# Nanobody variants against an RpiR family transcriptional regulator

The target is an RpiR family transcriptional regulator from Lactobacillales.

Target sequence: MELPNITDLSEVESAIYRYIIQNDEKIALMRVRDLAEGSHTSPTSVMRFIKKMGFDSFPEFKLHYKQKQTAVHEHSPSIDSYFDLLNRKNFKNNLEAQVDYFAEAIIRSSPVIFLGLGASGSIASYASRKIANLGYNSFALSDRSYPISSRLDPKRESLLIFLSVSGNTVEMVDIATQFAGNPLVKIGVITSDPTSRLGEKADYLLDYIGNNERAHIYYDLSSQIPSVFLLELIINSVRQKNQL

Starting nanobody, numbered sequentially along the chain: QVQLVESGGGLVQAGGSLRLSCAASGRTVSRLAIGWFRQAPGKEREFVAAISSSRDNTYYADSVKGRFTISRDNAKNTVYLQMNSLKPEDTAVYYCAAAYGHRSLPDVADIYDYWGQGTQVTVSS

Backbone model:
């Protein structure tokens, strides 16, 4: 990560530098031509910049990036940073009230459907089973083609609970949009971005600050521990209200 | 970050009118639920009115229905509370508050994340 002082870069050099920073996970796989093409410059300009950075060749530059990526991986969040995901400051001051409102919505609704894709779909299955064990009509969906409308009761409130770290998962936003106009369907959202497309549609919202390890690296190492934590709080609140 | 600034308070005779403004910065008001709360000396803060984030659904406390109107002007990034037929019991500090994603709980102060400094409204008899 010893790049030169960017305040001294020409416009061409700045374009190359910005492209490298924005595409750091791909650099080790690129030829000089690929980098030139992506930065809208020439291979000659790219090689000049690489030599200005202190590398004698493009393979040497790529080896540095491979070593840098290994070092970043070995500097992955420490165990302490994982404990810090549950720091009270990562949640809103009104967390307890919002958990209770979410729990009350679950109690009065039938069905209670948890929705998510990928890992969030697995978490949805986890949460829905625990709610079902408390005696509620609850299940999980990770498939947008499922005929949700045929499972709703037109005379009762239904609750759709969306699990999405970004809050912008297209398939989830599409489902939420389909039901946002129905007064008997309430939308719950658990997300790390309250300003997201799902967050805007929520009747009940729980958000958190995640570890956000890399915004532009999409195969990613962001933990969903905060999501599971919030779900456990909701489930516990439902259980306590059941015992009364 | 959302910042809210109330204005338009003052002294008015009973039966008169005032318009309060809540100017927002940092985020457009069309993406926020905006609520008005008030607190009289020695009393708890109470809900007055709210407008939802995306459908302009409006909500009013029973004590102000028919007299107060909440509205949104997206071009000015401002929410208004038009207060008509004012009564001495409307005397309070009025606070603007904002939140994301709270379509079902507009009257619950606990869901609002951002609060203005308040503006005094005094209604003389």
């Amino acid at each position: 990560m010893e790049l030169p002082n960017i305040t001294d870069l020409s416009e061409v050099e700045s374009a190359i530098y910005r492209y490298i920073i924005q595409n750091d996970e791909k650099i080790a796989l690129m030829r000089v031509r690929d980098l030139a093409e992506g930065s809208h410059t020439s291979p000659t300009s790219v090689m000049r910049f690489i030599k200005k950075m202190g590398f004698d060749s493009f393979p040497e530059f790529k080896l540095h990036y491979k070593q840098k990526q290994t070092a970043v991986h070995e500097h992955s969040p420490s165990i302490d940073s994982y404990f810090d995901l549950l720091n009270r400051k990562n949640f809103k001051n009104n967390l307890e009230a919002q958990v209770d409102y979410f729990a009350e919505a679950i109690i009065r609704s039938s069905p209670v459907i948890f929705l998510g894709l990928g890992a969030s779909g697995s978490i949805a299955s986890y949460a829905s089973r625990k709610i079902a064990n408390l005696g509620y009509n609850s299940f999980a969906l990770s498939d947008r083609s499922y005929p949700i409308s045929s499972r709703l009761d037109p005379k009762r409130e239904s609750l759709l609970i969306f699990l999405s770290v970004s809050g912008n998962t297209v398939e989830m936003v599409d489902i939420a949009t389909q039901f946002a106009g129905n007064p008997l369907v309430k939308i719950g959202v658990i997300t790390s971005d309250p300003t997201s497309r799902l967050g805007e549609k929520a009747d009940y919202l729980l958000d958190y600050i995640g570890n956000n390890e890399r915004a532009h690296i999409y195969y990613d190492l962001s933990s969903q521990i905060p999501s599971v934590f919030l779900l456990e709080l909701i489930i516990n609140s439902v259980r306590q209200k059941n015992q009364l | 970050q959302v910042q809210l600034v109330e204005s338009g308070g003052g002294l008015v005779q009973a039966g008169g009118s005032l318009r309060l403004s809540c100017a927002a910065s940092g985020r457009t008001v069309s993406r926020l639920a905006i609520g008005w709360f008030r607190q009289a000396p020695g009393k708890e803060r109470e809900f007055v009115a709210a407008i939802s984030s995306s459908r302009d659904n409006t909500y009013y406390a029973d004590s102000v229905k028919g007299r107060f109107t909440i509205s949104r002007d997206n071009a000015k990034n401002t929410v208004y509370l038009q207060m008509n037929s004012l009564k001495p019991e409307d005397t309070a500090v009025y606070y603007c508050a904002a939140a994301y994603g709270h379509r079902s709980l507009p009257d619950v102060a606990d869901i609002y994340d951002y609060w203005g400094q308040g503006t005094q409204v005094t209604v003389s008899s």

The structures and binding effects described here, however plausible, are computed predictions and have not been measured.

## CDR3 and its target contacts

The first variant makes three replacements in CDR3 of the starting nanobody: A to P at position 109, D to E at position 110 and D to S at position 113. Computed binding goes down. In the starting design, A109 has no lasting contact, D110 lies against target A97 and hydrogen bonds through its backbone to target N94, and D113 forms a salt bridge with target K92. The variant cannot be placed reliably on the target. Serine lacks the charge for that salt bridge and proline restricts the backbone, so either could be responsible. The starting design remains the template, the best design so far, on which the next variant is built.

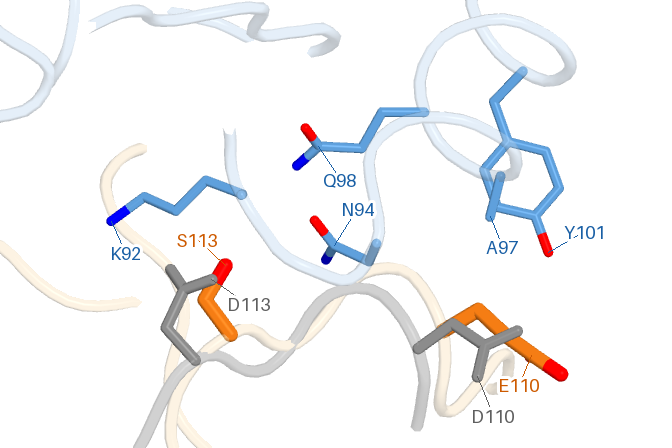
The replacements D to E at position 110 and D to S at position 113 near target K92, N94 and A97, with old side chains in gray, new ones in orange and target residues in blue. In every panel, a dashed line is a polar contact in that particular model; only those that persist from model to model count as bonds in the text.

With R to N at position 103 and S to A at position 104, also in CDR3, computed binding goes up. Binder R103 forms a salt bridge with target D203 and a hydrogen bond to the backbone of K201, while S104 hydrogen bonds to D203 and rests on Y204. In their place, the shorter N103 hydrogen bonds to the backbone of target E200 and A202 and pairs its own main chain with A202, and A104 sits against D203 and Y204.

Elsewhere, binder R31, S53 and R55 gain contacts with target T195, E200 and A180, respectively, although I111 draws away from target Y101. A close fit to the target backbone may be worth more here than the original salt bridge. The two replacements cannot be credited separately, and both enter the template.

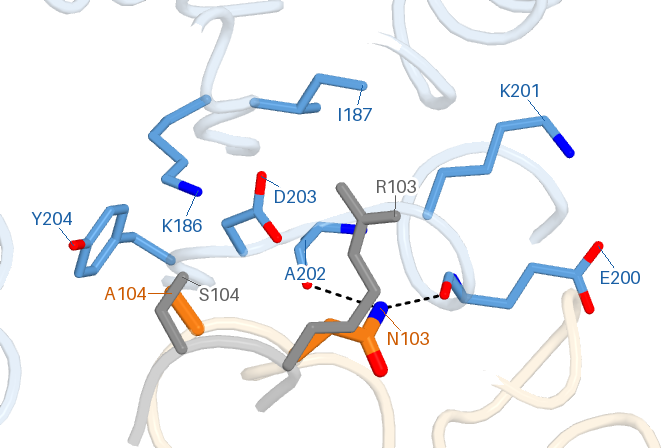
R to N at position 103 and S to A at position 104, beside target residues E200 to Y204.

## The CDR loops around target E200 and N94

The next variant combines R to Q at position 31 in CDR1, S to H at position 53 in CDR2 and I to N at position 111 in CDR3. Computed binding goes down sharply. Template R31 forms a salt bridge with target E200 and hydrogen bonds to the backbone of T195, despite the like charge of target R197 nearby. Binder S53 bonds to the E200 backbone, and I111 only grazes target N94 and Y101. No dependable pose emerges for the variant. Removing a positive charge and adding a bulky ring beside E200 could both be costly, and none of the three replacements is kept.

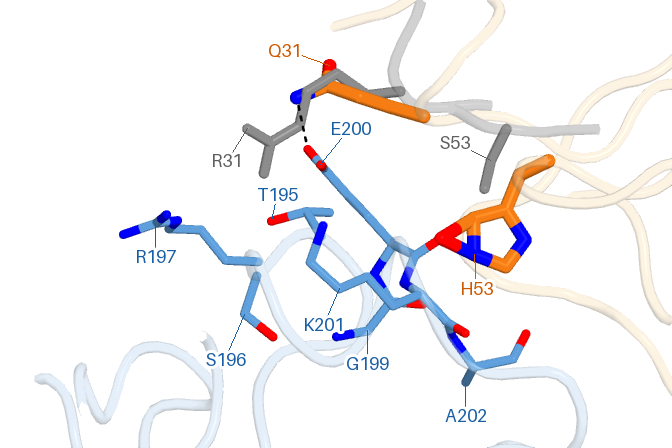
R to Q at position 31 and S to H at position 53, near target T195, R197 and E200.

Replacing S with T at position 52, in CDR2, makes computed binding go up. Neither residue touches the target consistently, and the only contact gained is between binder N103 and target D203. The branched threonine may steady the loops from within, but the contacts do not establish a cause. T52 is carried forward.

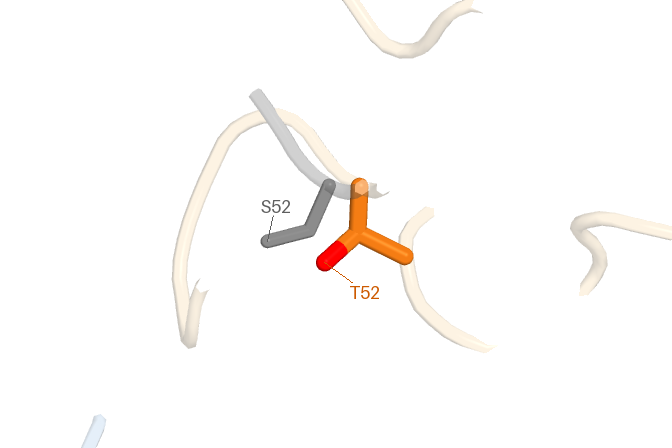
S to T at position 52, with no target residue close enough to be drawn.

For D to E at position 110 on its own, computed binding goes down. Both residues hydrogen bond to target N94 through their backbone, so the longer side chain brings no new interaction in this setting. The contacts leave the decline unexplained, and the template retains D110.

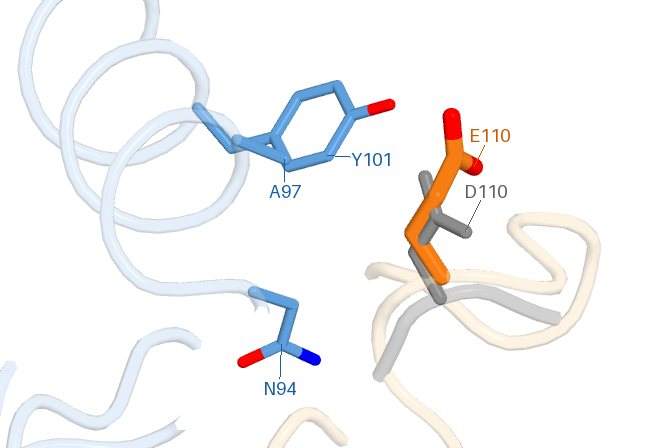
D to E at position 110, alongside target N94, A97 and Y101.

Two CDR2 replacements, S to G at position 54 and R to K at position 55, send computed binding down. Binder S54 brushes target E200 and K201, whereas glycine makes no stable contact. R55 lies on target A180, hydrogen bonds to the backbone of A180, N182 and V185, and forms a salt bridge with D203. Lysine keeps only the A180 interactions, and binder N103 also loses its bond to the E200 backbone. Arginine's broad guanidinium group can probably bridge partners that a single amine cannot, though a loop loosened by glycine may also contribute. The pair is dropped.

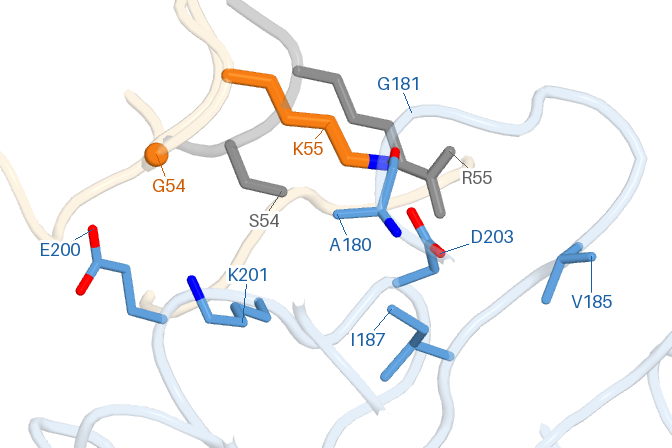
S to G at position 54 and R to K at position 55, with target A180, V185, E200, K201 and D203.

## CDR3 along target P194 to L205 and the Y101 helix

Three CDR3 replacements come together next: H to Q at position 102, V to K at position 108 and D to E at position 110. Computed binding stays about level. Like the histidine, Q102 pairs its main chain with target A202 and leans on L205, and it adds hydrogen bonds to Q98 and the L205 backbone. Binder K108 lies against target Y101, as the valine does. E110 keeps the N94 bond, touches A97 and hydrogen bonds to Y101, while binder N103 loses its packing on D203. The added polar contacts bring no net gain, perhaps because they replace bonds to water, and the template is unchanged.

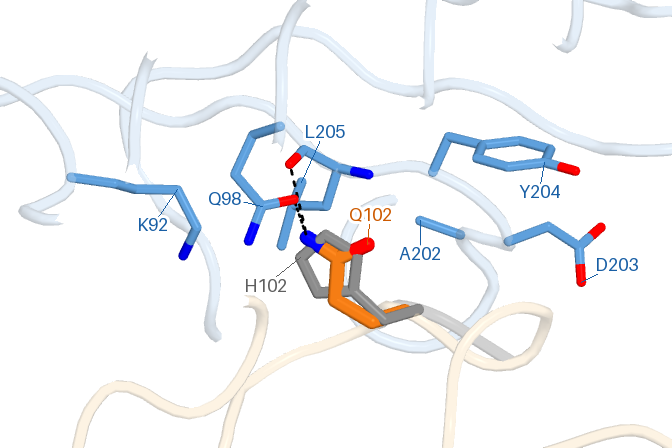
H to Q at position 102, near target Q98, A202 and L205.

When Y is changed to G at position 100 in CDR3, computed binding goes down steeply. The tyrosine rests on P194 and T195 in a target loop, and without it the model finds no trustworthy pose. An aromatic ring is a good partner for proline, and glycine both removes that surface and makes the backbone more flexible. Either effect could account for the loss, and Y100 stays.

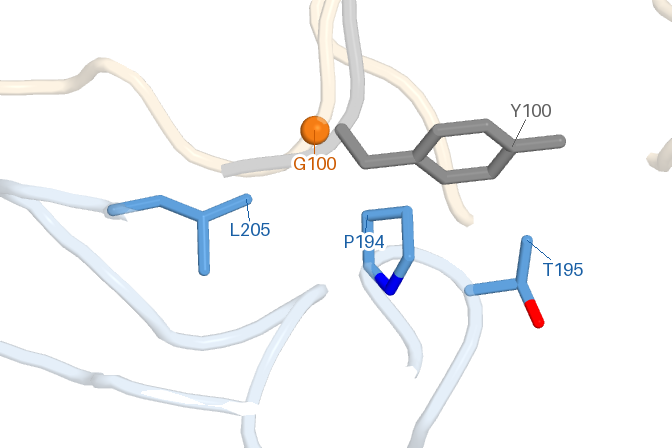
Y to G at position 100, with the variant laid onto the earlier design's pose near target P194 and T195.

Taken alone, H to Q at position 102 makes computed binding go down. The histidine's main-chain pairing with target A202 and its packing on L205 give way to glancing contacts with K92, Q98, A202, D203 and L205. The neighbouring binder N103 also loses its bond to the E200 backbone and its main-chain pairing with A202. In this background the segment seems to seat less well, and the replacement is not adopted.

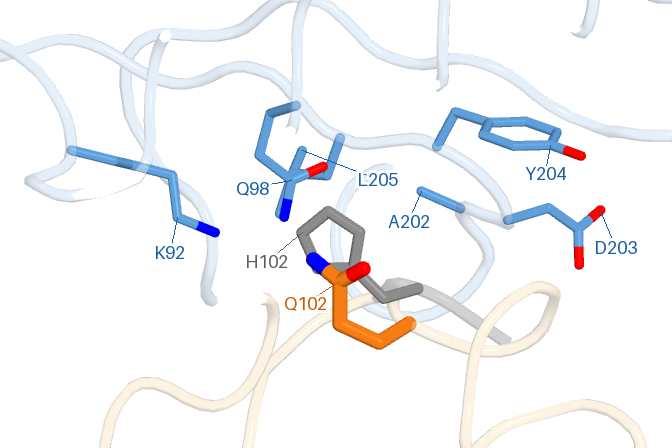
H to Q at position 102, among target K92, Q98, A202, D203 and L205.

Another variant joins H to Q at position 102 and D to E at position 110 with P to Y at position 106. Here computed binding goes up. Binder Q102 keeps the A202 pairing and the L205 packing and adds a bond to the L205 backbone. E110 retains the N94 bond and gains one to target Y101. Binder N103 and A104 now both pair their main chains with target D203, although N103 no longer packs against it and R55 loses its bonds to target N182 and V185.

Position 106 has no persistent target contact as either proline or tyrosine. Since Q102 and E110 are each unfavorable alone, one reading is that exchanging the rigid proline lets CDR3 settle along the target backbone. Y106 is not tested separately, however, so the gain belongs to the combination. All three replacements pass into the template.

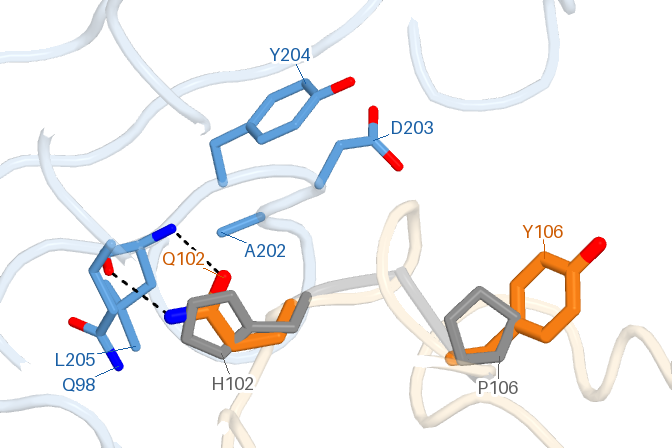
H to Q at position 102 and P to Y at position 106, with target Q98 and A202 to L205.

Computed binding also goes up with A to T at position 99, near the start of CDR3. The alanine has no regular target contact, and the threonine only just reaches target K92. Binder N103 gains packing against target A202. These changes are too small to explain the result clearly, though better support for the loop is possible. The template takes T99.

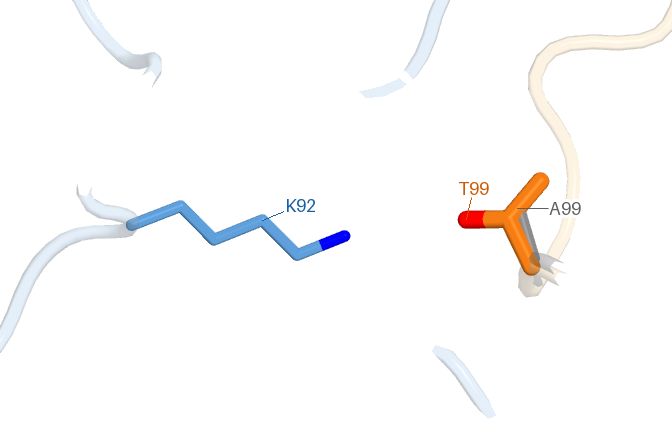
A to T at position 99 near target K92, with the old binder laid onto the new pose.

## CDR1 and CDR3 near target T195, K92 and Y101

A variant with R to M at position 27 in CDR1, together with Y to R at position 100 and G to E at position 101 in CDR3, takes computed binding far down. In this template R27 has no sustained contact, Y100 covers target P194 and T195, and G101 lightly touches target G199 and A202. The variant's placement is too uncertain to assign contacts. Loss of the tyrosine ring could again be enough, and glutamate at binder position 101 would also put bulk and negative charge close to the acidic E200 and D203 of the target. The variant is set aside.

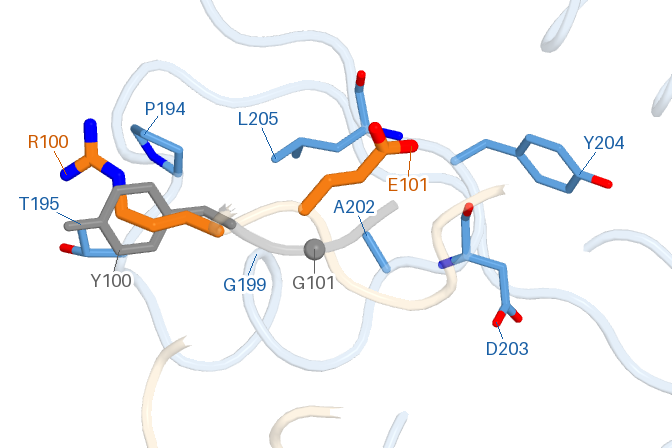
Y to R at position 100 and G to E at position 101, with the variant laid onto the earlier design's pose near target P194, T195, G199 and A202.

Lengthening D to E at position 113 makes computed binding go down. Glutamate preserves the packing and salt bridge with target K92 and adds a backbone hydrogen bond to N93, but it brings its charge close to target D207. Binder R31 and Q102 gain contacts, while R55 leaves target G181 and N103 loses its main-chain pairing with D203. Charge repulsion and the poorer pairing may outweigh the additions, and D113 is retained.

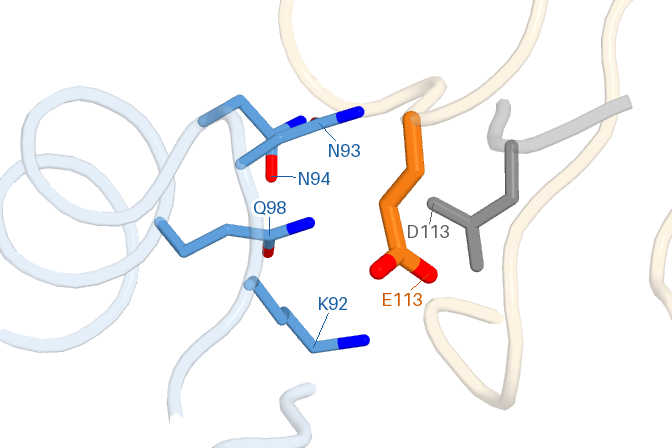
D to E at position 113, next to target K92, N93 and N94.

With R to Q at position 31 as the only replacement, computed binding goes down by a wide margin. The arginine's salt bridge to target E200 and hydrogen bond to the T195 backbone shrink to a faint touch of E200. Binder Q102 comes off target L205 and N103 loses its bond to the E200 backbone, while R55 and I111 shift their contacts. The long, positive side chain appears to anchor this part of the interface, and its loss may also explain much of the earlier triple variant's decline. The template keeps R31.

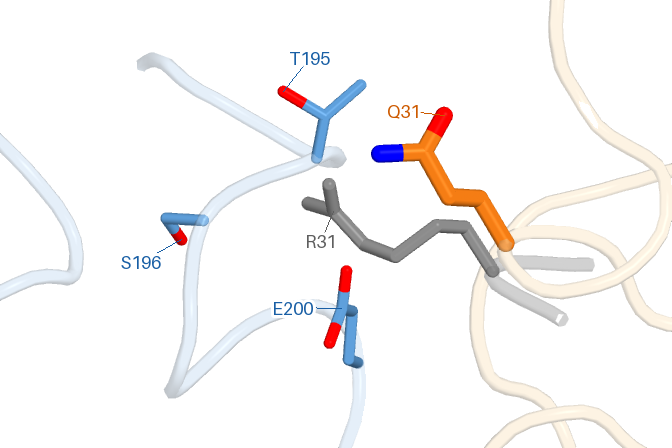
R to Q at position 31, facing target T195, S196 and E200.

Changing V to K at position 108 leaves computed binding essentially where it is. Both side chains lie against target Y101, presumably because the methylene groups of lysine can stand in for valine. In CDR2, S54 gains contact with target K201, and R55 trades its G181 contact for backbone bonds to A180 and N182, with no net benefit. V108 remains.

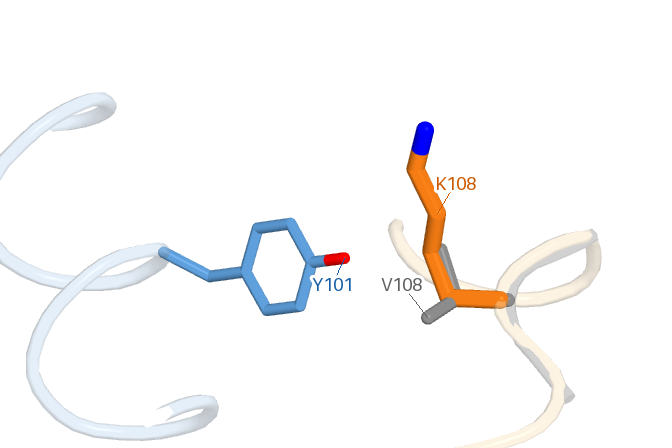
V to K at position 108, beside target Y101.

## The resulting interface

The best design overall is the template that incorporates A to T at position 99. It differs from the start by T52, T99, Q102, N103, A104, Y106 and E110. Its computed binding is far above that of the starting nanobody, and its interface is modelled with confidence.

Final sequence: QVQLVESGGGLVQAGGSLRLSCAASGRTVSRLAIGWFRQAPGKEREFVAAITSSRDNTYYADSVKGRFTISRDNAKNTVYLQMNSLKPEDTAVYYCAATYGQNALYDVAEIYDYWGQGTQVTVSS

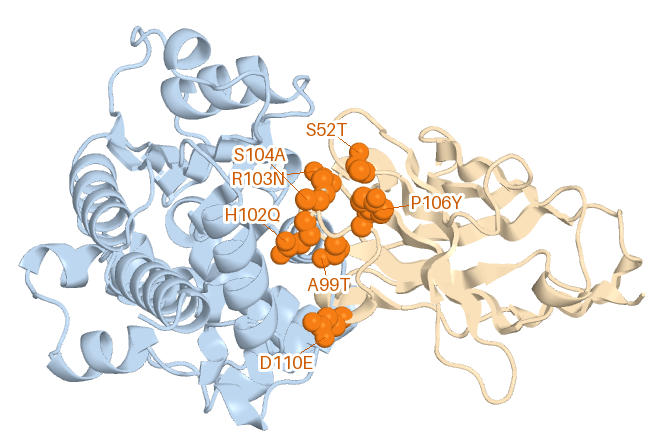
The whole final complex, with the target in pale blue, the binder in pale orange and the side chains that differ from the start as orange spheres.

The predictions favor two anchors above all: a long, positive arginine at binder position 31, reaching target E200 and the T195 backbone, and an aromatic tyrosine at position 100, over P194 and T195. Binder residues 102 to 104 are favored when they follow the main chain of target A202 to L205, with a short polar asparagine at 103 and a small alanine at 104. Q102 and E110 improve computed binding only in the combination that includes Y106. Threonine is preferred at positions 52 and 99, probably for indirect reasons.

Around this core, binder S53 bonds to the target E200 backbone, R55 lies on A180 and G181, and L105, V108 and I111 offer nonpolar surface to target Y101, with lysine tolerated at 108. The short acidic D113 suits target K92. The predictions argue against removing either anchor, lengthening position 113 toward target D207, or pairing glycine at 54 with lysine at 55. They also suggest that extra hydrogen bonds are of little value if the main-chain pairing with target A202 and D203 suffers.